# Recognition of a baseplate wedge subunit by a helical minibinder

A glutamate stands out on the baseplate wedge subunit of Candidatus Pacearchaeota archaeon, placing a negative charge beside a patch of leucine, isoleucine and phenylalanine side chains. This mixed surface is the target of an 89-residue minibinder. All structures and binding effects described here are computed, and none is measured.

Target sequence: MAYFKYFDTINYDVRGIKNKPTIDSITNILKRVRMKVDFVKYQSFFAMHTIIDGETPEYLAHEYYGDAELHWVVLYAQQMTNPYYDWPLRYYDLKKFVTKKYGTANINALHHYEDADKFQVDSTAAGAIAVTNFIHEETLNDAKRNINLVRPEFVPEIVTELKFLLK

Starting binder: SSSYAEKKANEAIELTNNGKYKETVEVGRSLNADELIEAIELLLKKIGSDEDTKEIIDDIKKLKKKPGPDKFRRILIVIFLIILFIFFS

The predicted pose of the binder on its target:
Amino acid sequence: MAYFKYFDTINYDVRGIKNKPTIDSITNILKRVRMKVDFVKYQSFFAMHTIIDGETPEYLAHEYYGDAELHWVVLYAQQMTNPYYDWPLRYYDLKKFVTKKYGTANINALHHYEDADKFQVDSTAAGAIAVTNFIHEETLNDAKRNINLVRPEFVPEIVTELKFLLK
Amino acid sequence: SSSYAEKKANEAIELTNNGKYKETVEVGRSLNADELIEAIELLLKKIGSDEDTKEIIDDIKKLKKKPGPDKFRRILIVIFLIILFIFFS
């Protein structure tokens, strides 16, 4: 089962936004512009943020933009580079997911071995480290925590125009 | 003609480069849809090839059929501002 289907109500907060097809159209145009230009200039518009456990798109929109209703800006910024991006699970929900996927008895069962550089190796490799199903899934979940936020200095100027489109 | 849209696009570039983002928005709001399309085309030509620009402009023009005229112009303003803020700030 797809990871984001378990959290449809959380990961699809943009489903309830009025004029989603309009916003998707703008995003698709900007994605094409981005694909034609040097990646370095892309970074001048975004700032890096590391998601702390429990932070939601609504929380970040409130914290960084002053308006929790702008949570879709947070989500669409990530979806420009990864259209299948879904928000990292809270620890509690991650435990439920792993339990459902592997079974209660297998949460801490072996998944694979890694070396010091995180490459998968066999059990006989020097310095091989056992990775459980839970640690494997936790690592995948943690890989989603580094995101791009539109820098706050641009958002007030864009938001006025975007609010007209959302009505 | 095209010189008006070019004048406004260059004005917006200068304002954006100097951090005058509110004034940049006012330039975008001062343009009608046809002028905005031309201004966006001029911006895209400064950052990419003529072939890529034509492709993107064709996609933008397809949006005209979906929203009403007022929404189409507002979509163009948003695209105009974001291109300016990404590439000319």
């Amino acid at each position: 089962m797809a990871y984001f289907k378990y959290f449809d109500t959380i990961n699809y907060d943009v489903r309830g936004i009025k004029n989603k097809p309009t916003i998707d159209s703008i995003t698709n145009i900007l994605k094409r512009v981005r694909m034609k230009v040097d990646f370095v200039k892309y970074q001048s518009f975004f700032a890096m943020h590391t998601i702390i456990d429990g932070e939601t798109p609504e929380y970040l929109a409130h914290e960084y933009y002053g308006d929790a209703e702008l949570h879709w800006v947070v989500l669409y910024a990530q979806q420009m580079t990864n259209p299948y991006y879904d928000w990292p699970l809270r620890y509690y929900d991650l435990k439920k997911f792993v339990t459902k996927k592997y079974g209660t008895a297998n949460i801490n069962a072996l998944h694979h071995y890694e070396d010091a550089d995180k490459f998968q190796v066999d059990s006989t490799a020097a310095g091989a480290i056992a990775v459980t199903n839970f640690i494997h899934e936790e690592t995948l979940n943690d890989a989603k925590r580094n995101i791009n936020l539109v820098r706050p200095e641009f958002v007030p100027e864009i938001v006025t125009e975007l609010k007209f489109l959302l009505k | 003609s095209s010189s008006y849209a070019e004048k406004k696009a260059n004005e917006a570039i200068e304002l954006t480069n100097n951090g005058k983002y509110k004034e940049t928005v006012e330039v975008g709001r001062s343009l009608n849809a046809d002028e905005l399309i031309e201004a966006i085309e001029l911006l895209l030509k400064k950052i990419g090839s003529d072939e890529d620009t034509k492709e993107i402009i064709d996609d933008i023009k397809k949006l005209k059929k979906k929203p009403g005229p007022d929404k189409f112009r507002r979509i163009l303003i948003v695209i105009f501002l974001i291109i300016l803020f990404i590439f000319f700030s």

The glutamate, Glu161, forms a salt bridge with binder Arg29 in helix 2. The binder's helix 5 lays Val78, Ile82 and Phe85 across the adjoining hydrophobic patch, while acidic residues in helix 4 meet target Arg32 and Lys36. Each mutant is built on the template, meaning the best binder so far, initially the starting sequence.

## 1. R29Y + K71T + I79W

The R29Y + K71T + I79W mutant, set against the template, is predicted to be a far weaker binder. In the template, binder Arg29 pairs with target Glu161, Lys71 hydrogen-bonds to target Asn19, and Ile79 rests on target Ile29. The mutant cannot be placed reliably, so lost charge pairing and crowding by tryptophan are only possible explanations.

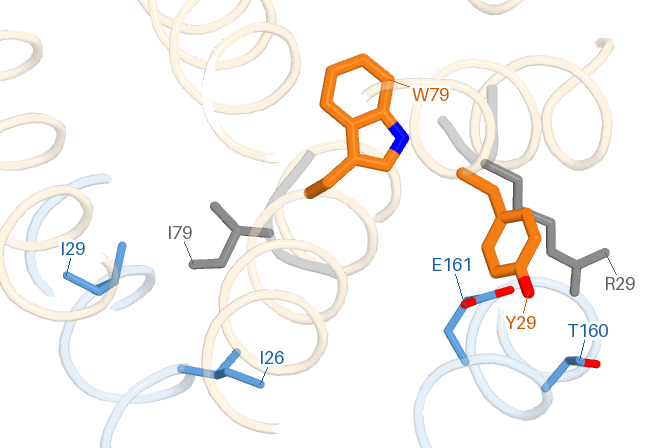
R29Y + I79W overlaid on the template pose near target Ile26, Ile29 and Glu161, with old side chains gray, new ones orange and target residues blue. These views use one predicted model apiece and draw its polar contacts as dashes; the text counts only contacts that most of the models share.

## 2. I56E + L63Y + I82Q

Predicted binding under I56E + L63Y + I82Q is impaired. The template's Ile56 lies against target Arg32 and Val33, its Leu63 against Ser25, and its Ile82 against Leu30 and Ile158. The new geometry is uncertain, but making two isoleucines polar plausibly spoils their fit to nonpolar partners.

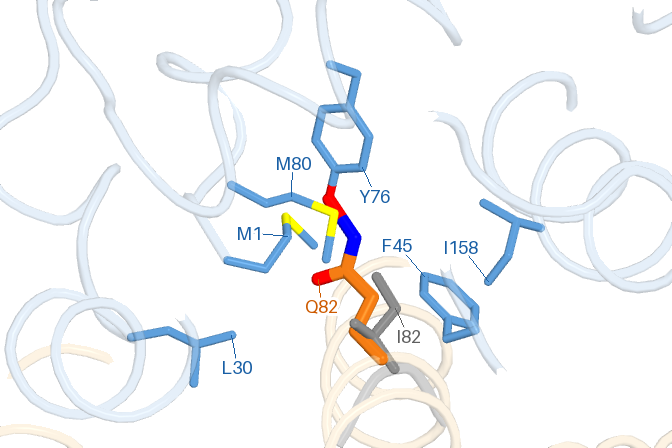
I82Q with target residues including Leu30, Phe45 and Ile158.

## 3. D52N + I82R

The computed result for D52N + I82R is a large loss, with no dependable bound arrangement. Binder position 52 gives up the charge that pairs with target Lys36, and position 82 acquires one facing target Leu30 and Ile158. Burying arginine is probably costly, although the two effects are not separated.

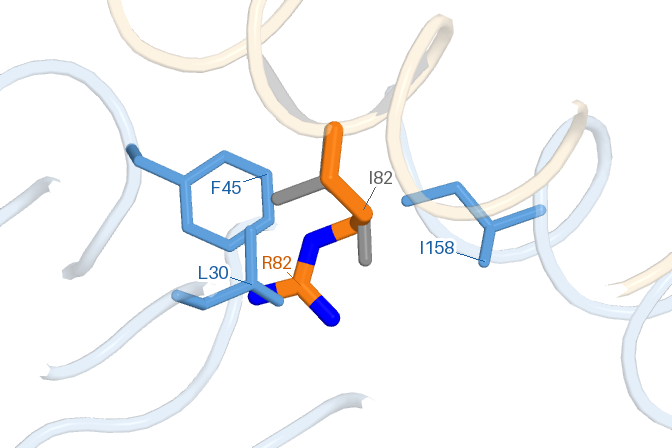
I82R overlaid on the template pose beside target Leu30, Phe45 and Ile158.

## 4. V78N + I86F + F87E

The V78N + I86F + F87E mutant is expected to bind more weakly than the template. Binder Val78 originally touches target Ile26, Glu161 and Leu162; Ile86 meets target Ser44 and Phe45; and Phe87 covers target Val33 and Val37. The new contacts are unreliable, but polar groups at 78 and 87 seem ill suited to these largely oily surfaces.

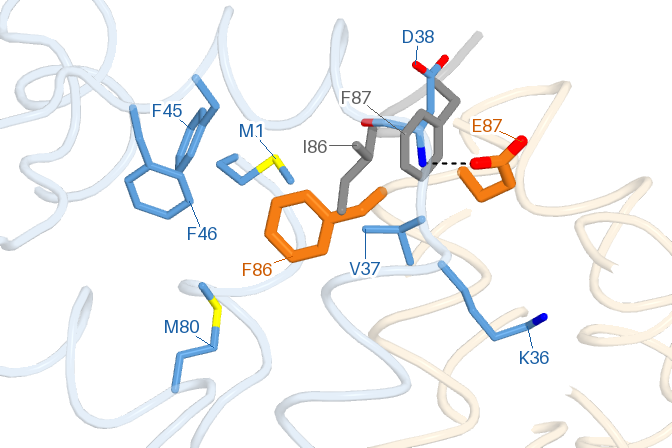
I86F + F87E with target residues including Val37, Phe45 and Phe46.

## 5. K22D + I60V + I77Y

Modelled binding under K22D + I60V + I77Y is preserved, and the template stays. Binder position 22 loses a marginal contact, Val60 still reaches target Ile29, and Tyr77 adds a hydrogen bond to target Glu157. Binder Arg29 shifts its salt bridge from target Glu161 to Glu157, suggesting an exchange of interactions with little net benefit.

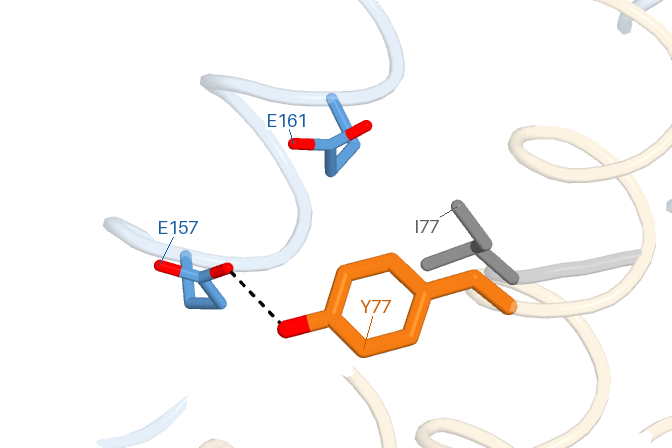
I77Y beside target Glu157 and Glu161.

## 6. V25G

The prediction for V25G is a large gain. Binder Val25 presses against target Glu157, whereas glycine scarcely reaches it. Binder Arg29 now pairs with both target Glu157 and Glu161, and Leu81 settles against target Glu157, although Lys71 loses its hydrogen bond to target Asn19. Removing the branched side chain appears to make room for better contacts by its neighbours. This mutant becomes the template.

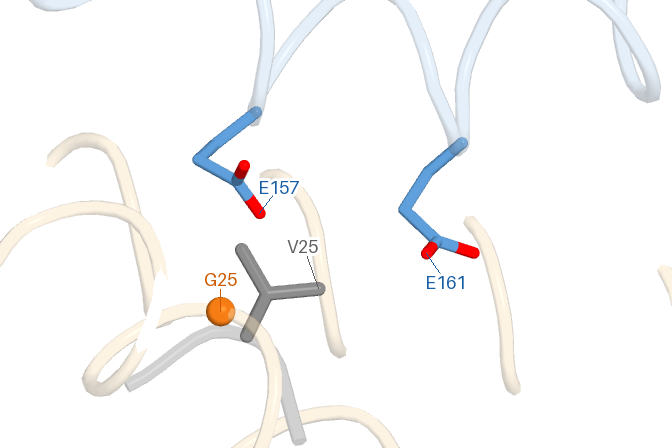
V25G beside target Glu157 and Glu161.

## 7. G48M + I86M

The G48M + I86M mutant, set against the template, is a stronger predicted binder. In a binder loop, Met48 reaches target Val33 and Lys36, where glycine makes no lasting contact. Binder Met86 keeps the packing against target Tyr42 and Phe45 but loses a backbone hydrogen bond to Ser44. Wider nonpolar coverage may explain the gain, and both mutations enter the template.

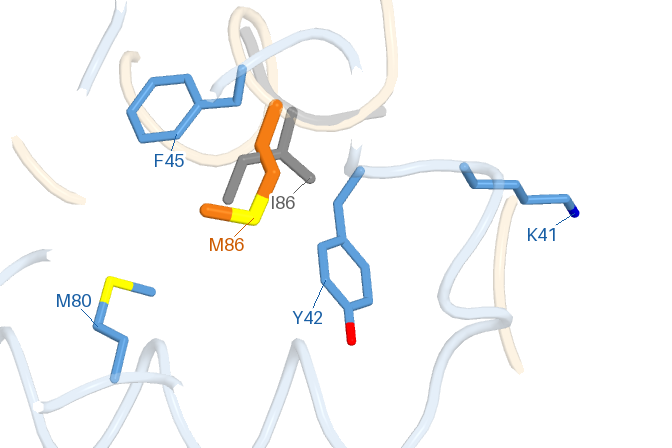
I86M with target Lys41, Tyr42, Phe45 and Met80.

## 8. D59E + K71E

Computed binding under D59E + K71E is maintained, leaving the template unchanged. Binder Glu59 lies against target Arg32 without the former salt bridge, while Glu71 keeps contact with target Leu165 and adds a hydrogen bond to Thr22. These small polar changes may offset each other.

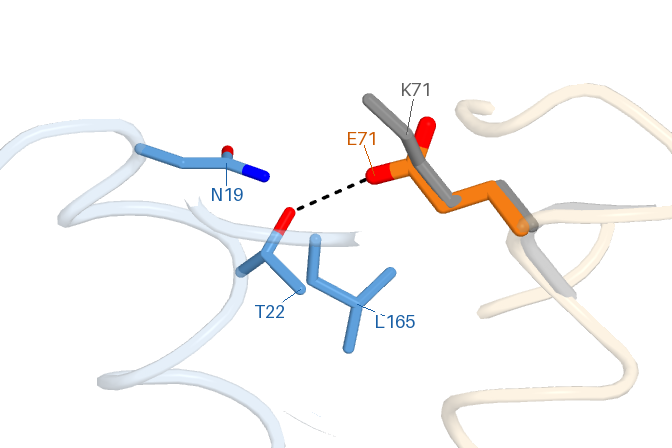
K71E near target Asn19, Thr22 and Leu165.

## 9. R74H + I77M

The predicted verdict on R74H + I77M is no change, and the pair is not adopted. Binder His74 replaces a salt bridge to target Glu161 with a hydrogen bond and still covers Phe164 and Leu165. Binder Met77 touches target Glu161 as isoleucine does, so both replacements seem to fill the old roles.

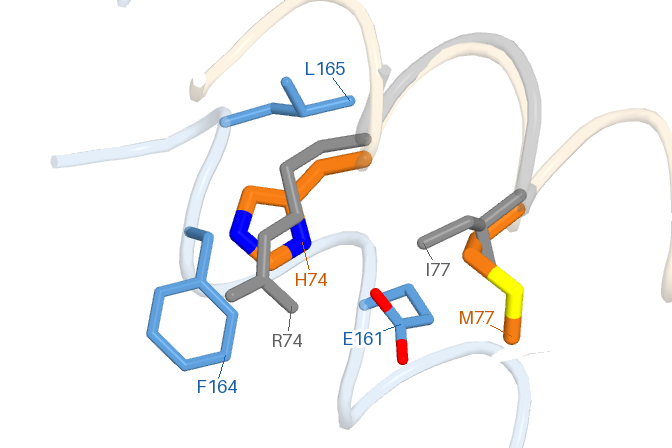
R74H + I77M with target Glu161, Phe164 and Leu165.

## 10. L81I

The L81I mutant is modelled as equivalent to the template, which is retained. Binder Leu81 contacts target Glu157, and isoleucine extends this to Ile158 and Glu161. The added contacts bring no evident advantage.

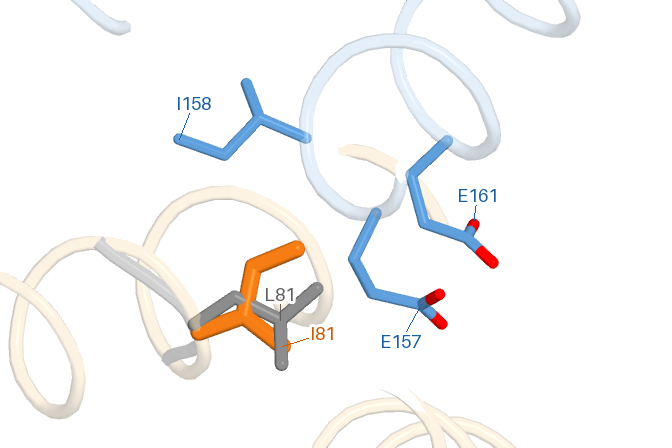
L81I beside target Glu157, Ile158 and Glu161.

## 11. R29D + R74L + F85N

Predicted binding under R29D + R74L + F85N is severely impaired. The mutations remove both binder arginines that pair with target Glu161, along with the ring that meets target Phe45, Phe154, Glu157 and Ile158. No trustworthy complex emerges, but repulsion of Asp29 by the target glutamates and lost hydrophobic packing are both plausible causes.

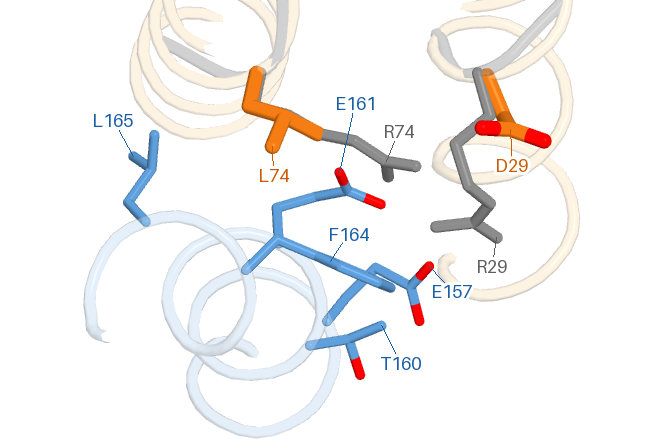
R29D + R74L overlaid on the template pose near target Glu157, Glu161, Phe164 and Leu165.

## 12. Y21H + F87V

The computed outcome for Y21H + F87V is a large loss. In the template, Tyr21 rests on target Glu153 and Phe154, and Phe87 spans target Val33, Val37, Lys41 and Tyr42. Valine may be too small to cover that surface, but the mutant's placement is uncertain and histidine may also contribute.

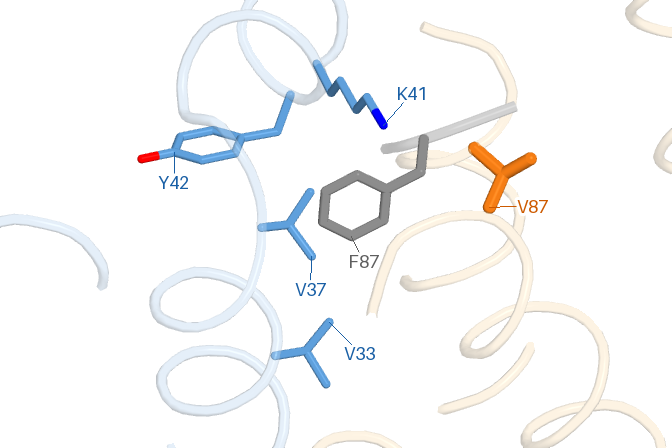
F87V overlaid on the template pose with target Val33, Val37, Lys41 and Tyr42.

## 13. E55W + S89V

The E55W + S89V mutant is expected to bind about as well as the template and is not kept. Binder Trp55 trades salt bridges with target Arg32 and Lys36 for packing against Arg32, which may compensate. Binder Val89 maintains the contact with target Phe154.

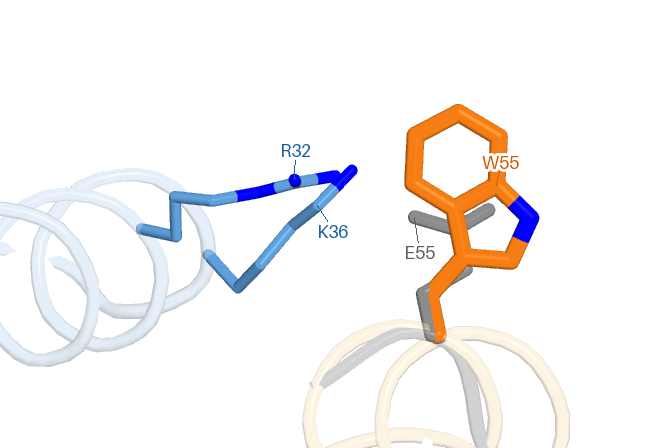
E55W beside target Arg32 and Lys36.

## 14. M48R + D59E + R74H

Modelled binding under M48R + D59E + R74H is improved. Binder Arg48 exchanges methionine's packing for hydrogen bonds to the backbone of target Arg32, Val33 and Met35, despite the nearby positive charge of target Lys36. Arginine suits such a helix end, where carbonyl groups are typically exposed. Binder Glu59 and His74 repeat their contacts from mutants 8 and 9. Those neutral results hint at a role for Arg48, but it is never tested alone. All three mutations join the template.

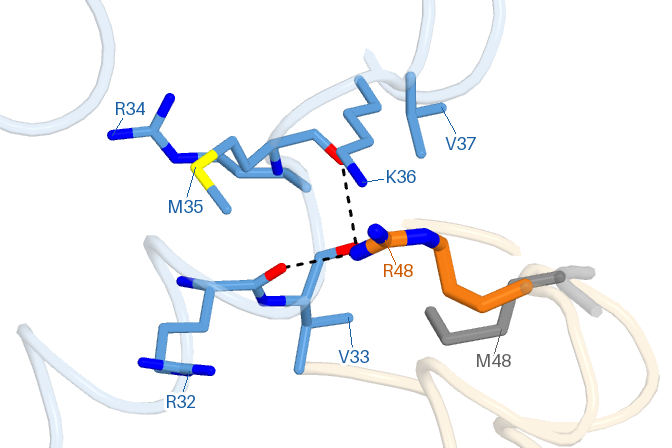
M48R alongside the target segment from Arg32 to Val37.

## 15. Y21H + H74R

The prediction for Y21H + H74R is a loss. Binder His21 still touches target Glu153 and Phe154 and adds a hydrogen bond to the Glu153 backbone, while Arg74 restores the salt bridge to target Glu161. These contacts do not explain the decline.

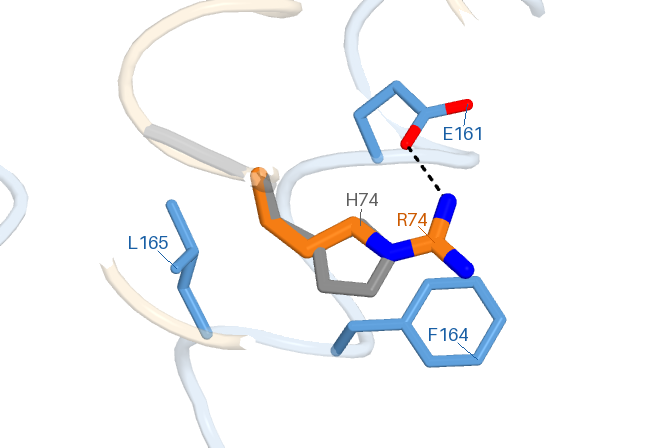
H74R with target Glu161, Phe164 and Leu165.

## 16. L31M + H74R + F85L

The L31M + H74R + F85L mutant, compared with the template, is a much weaker predicted binder. Binder position 31 makes no persistent contact in either form, and Arg74 here lacks histidine's bond to target Glu161. Binder Leu85 keeps target Phe45, Phe154 and Ile158 but loses Glu157, while Met86 and Phe87 both leave target Tyr42. Leucine may underfill the site, although its effect is not isolated.

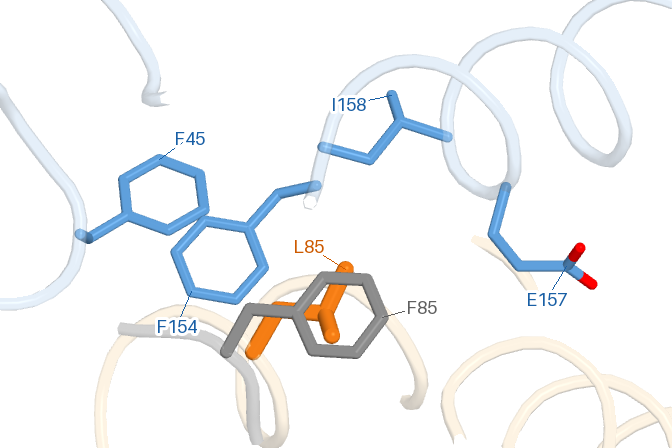
F85L among target Phe45, Phe154, Glu157 and Ile158.

## 17. I56L + F85W

Computed binding under I56L + F85W is greatly impaired. Both new side chains keep their predecessors' partners, yet binder Arg48 loses its hydrogen bonds to the target backbone. The larger ring or the altered branching may shift how the binder sits, disturbing contacts elsewhere.

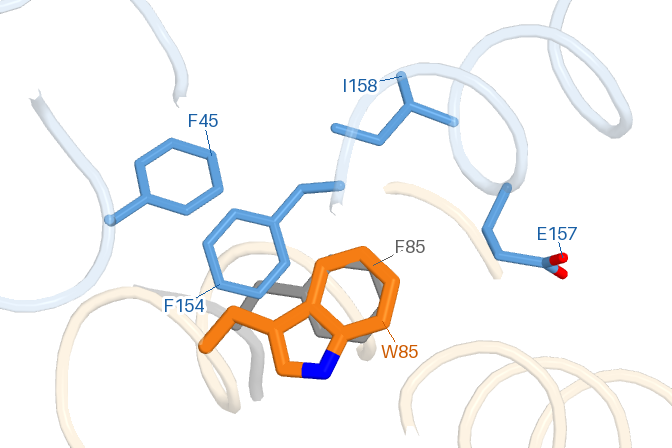
F85W among target Phe45, Phe154, Glu157 and Ile158.

## 18. L63W + M86F + S89F

The modelled result for L63W + M86F + S89F is a large loss. Binder Trp63 stays on target Ser25, Phe86 leaves target Tyr42 for Phe46 and Met80, and Phe89 replaces a hydrogen bond to target Ser44 with broader packing. Binder Arg48 loses its bonds to target Arg32 and Met35, suggesting that the added bulk unsettles the fit.

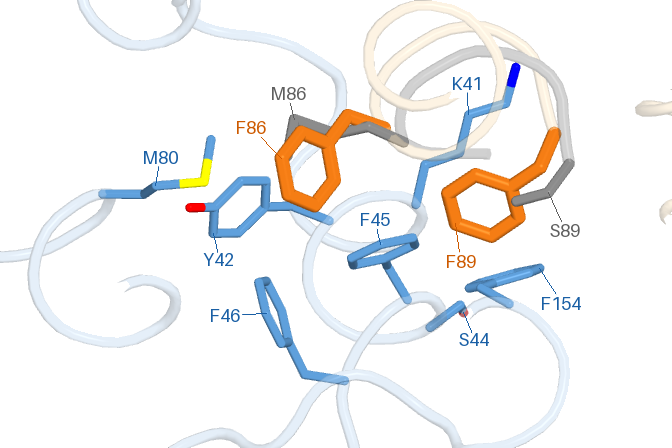
M86F + S89F with target residues including Tyr42, Ser44, Phe45, Phe46 and Phe154.

## The resulting interface

The best design is mutant 14, which differs from the start by V25G + G48R + D59E + R74H + I86M and is predicted to bind far more strongly.

Final binder: SSSYAEKKANEAIELTNNGKYKETGEVGRSLNADELIEAIELLLKKIRSDEDTKEIIDEIKKLKKKPGPDKFRHILIVIFLIILFMFFS

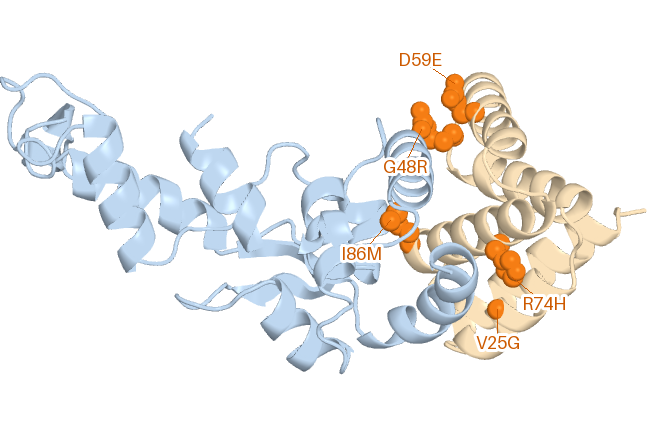
The final complex, with the target pale blue, the binder pale orange and side chains that differ from the start as orange spheres.

The predictions favor a closely fitted hydrophobic face on binder helix 5. Val78 and Ile82 cover the target's aliphatic patch, Phe85 meets target Phe45 and Phe154, and Met86 and Phe87 lie against target Tyr42. Mutants with polar residues at binder positions 78, 82 or 87 fare worse, as does every one replacing Phe85, Phe87 or Tyr21, though all this evidence comes from combined mutations.

Around that face, the models favor glycine at binder position 25, apparently leaving room for Arg29 to pair with target Glu157 and Glu161, and arginine at 48 to donate hydrogen bonds to the target backbone. Binder positions 55, 59, 60, 71, 77 and 81 tolerate at least some substitution. For predicted affinity, the things to avoid are charge within the hydrophobic face, an acid opposite the target's glutamates, and extra bulk where the surfaces already meet.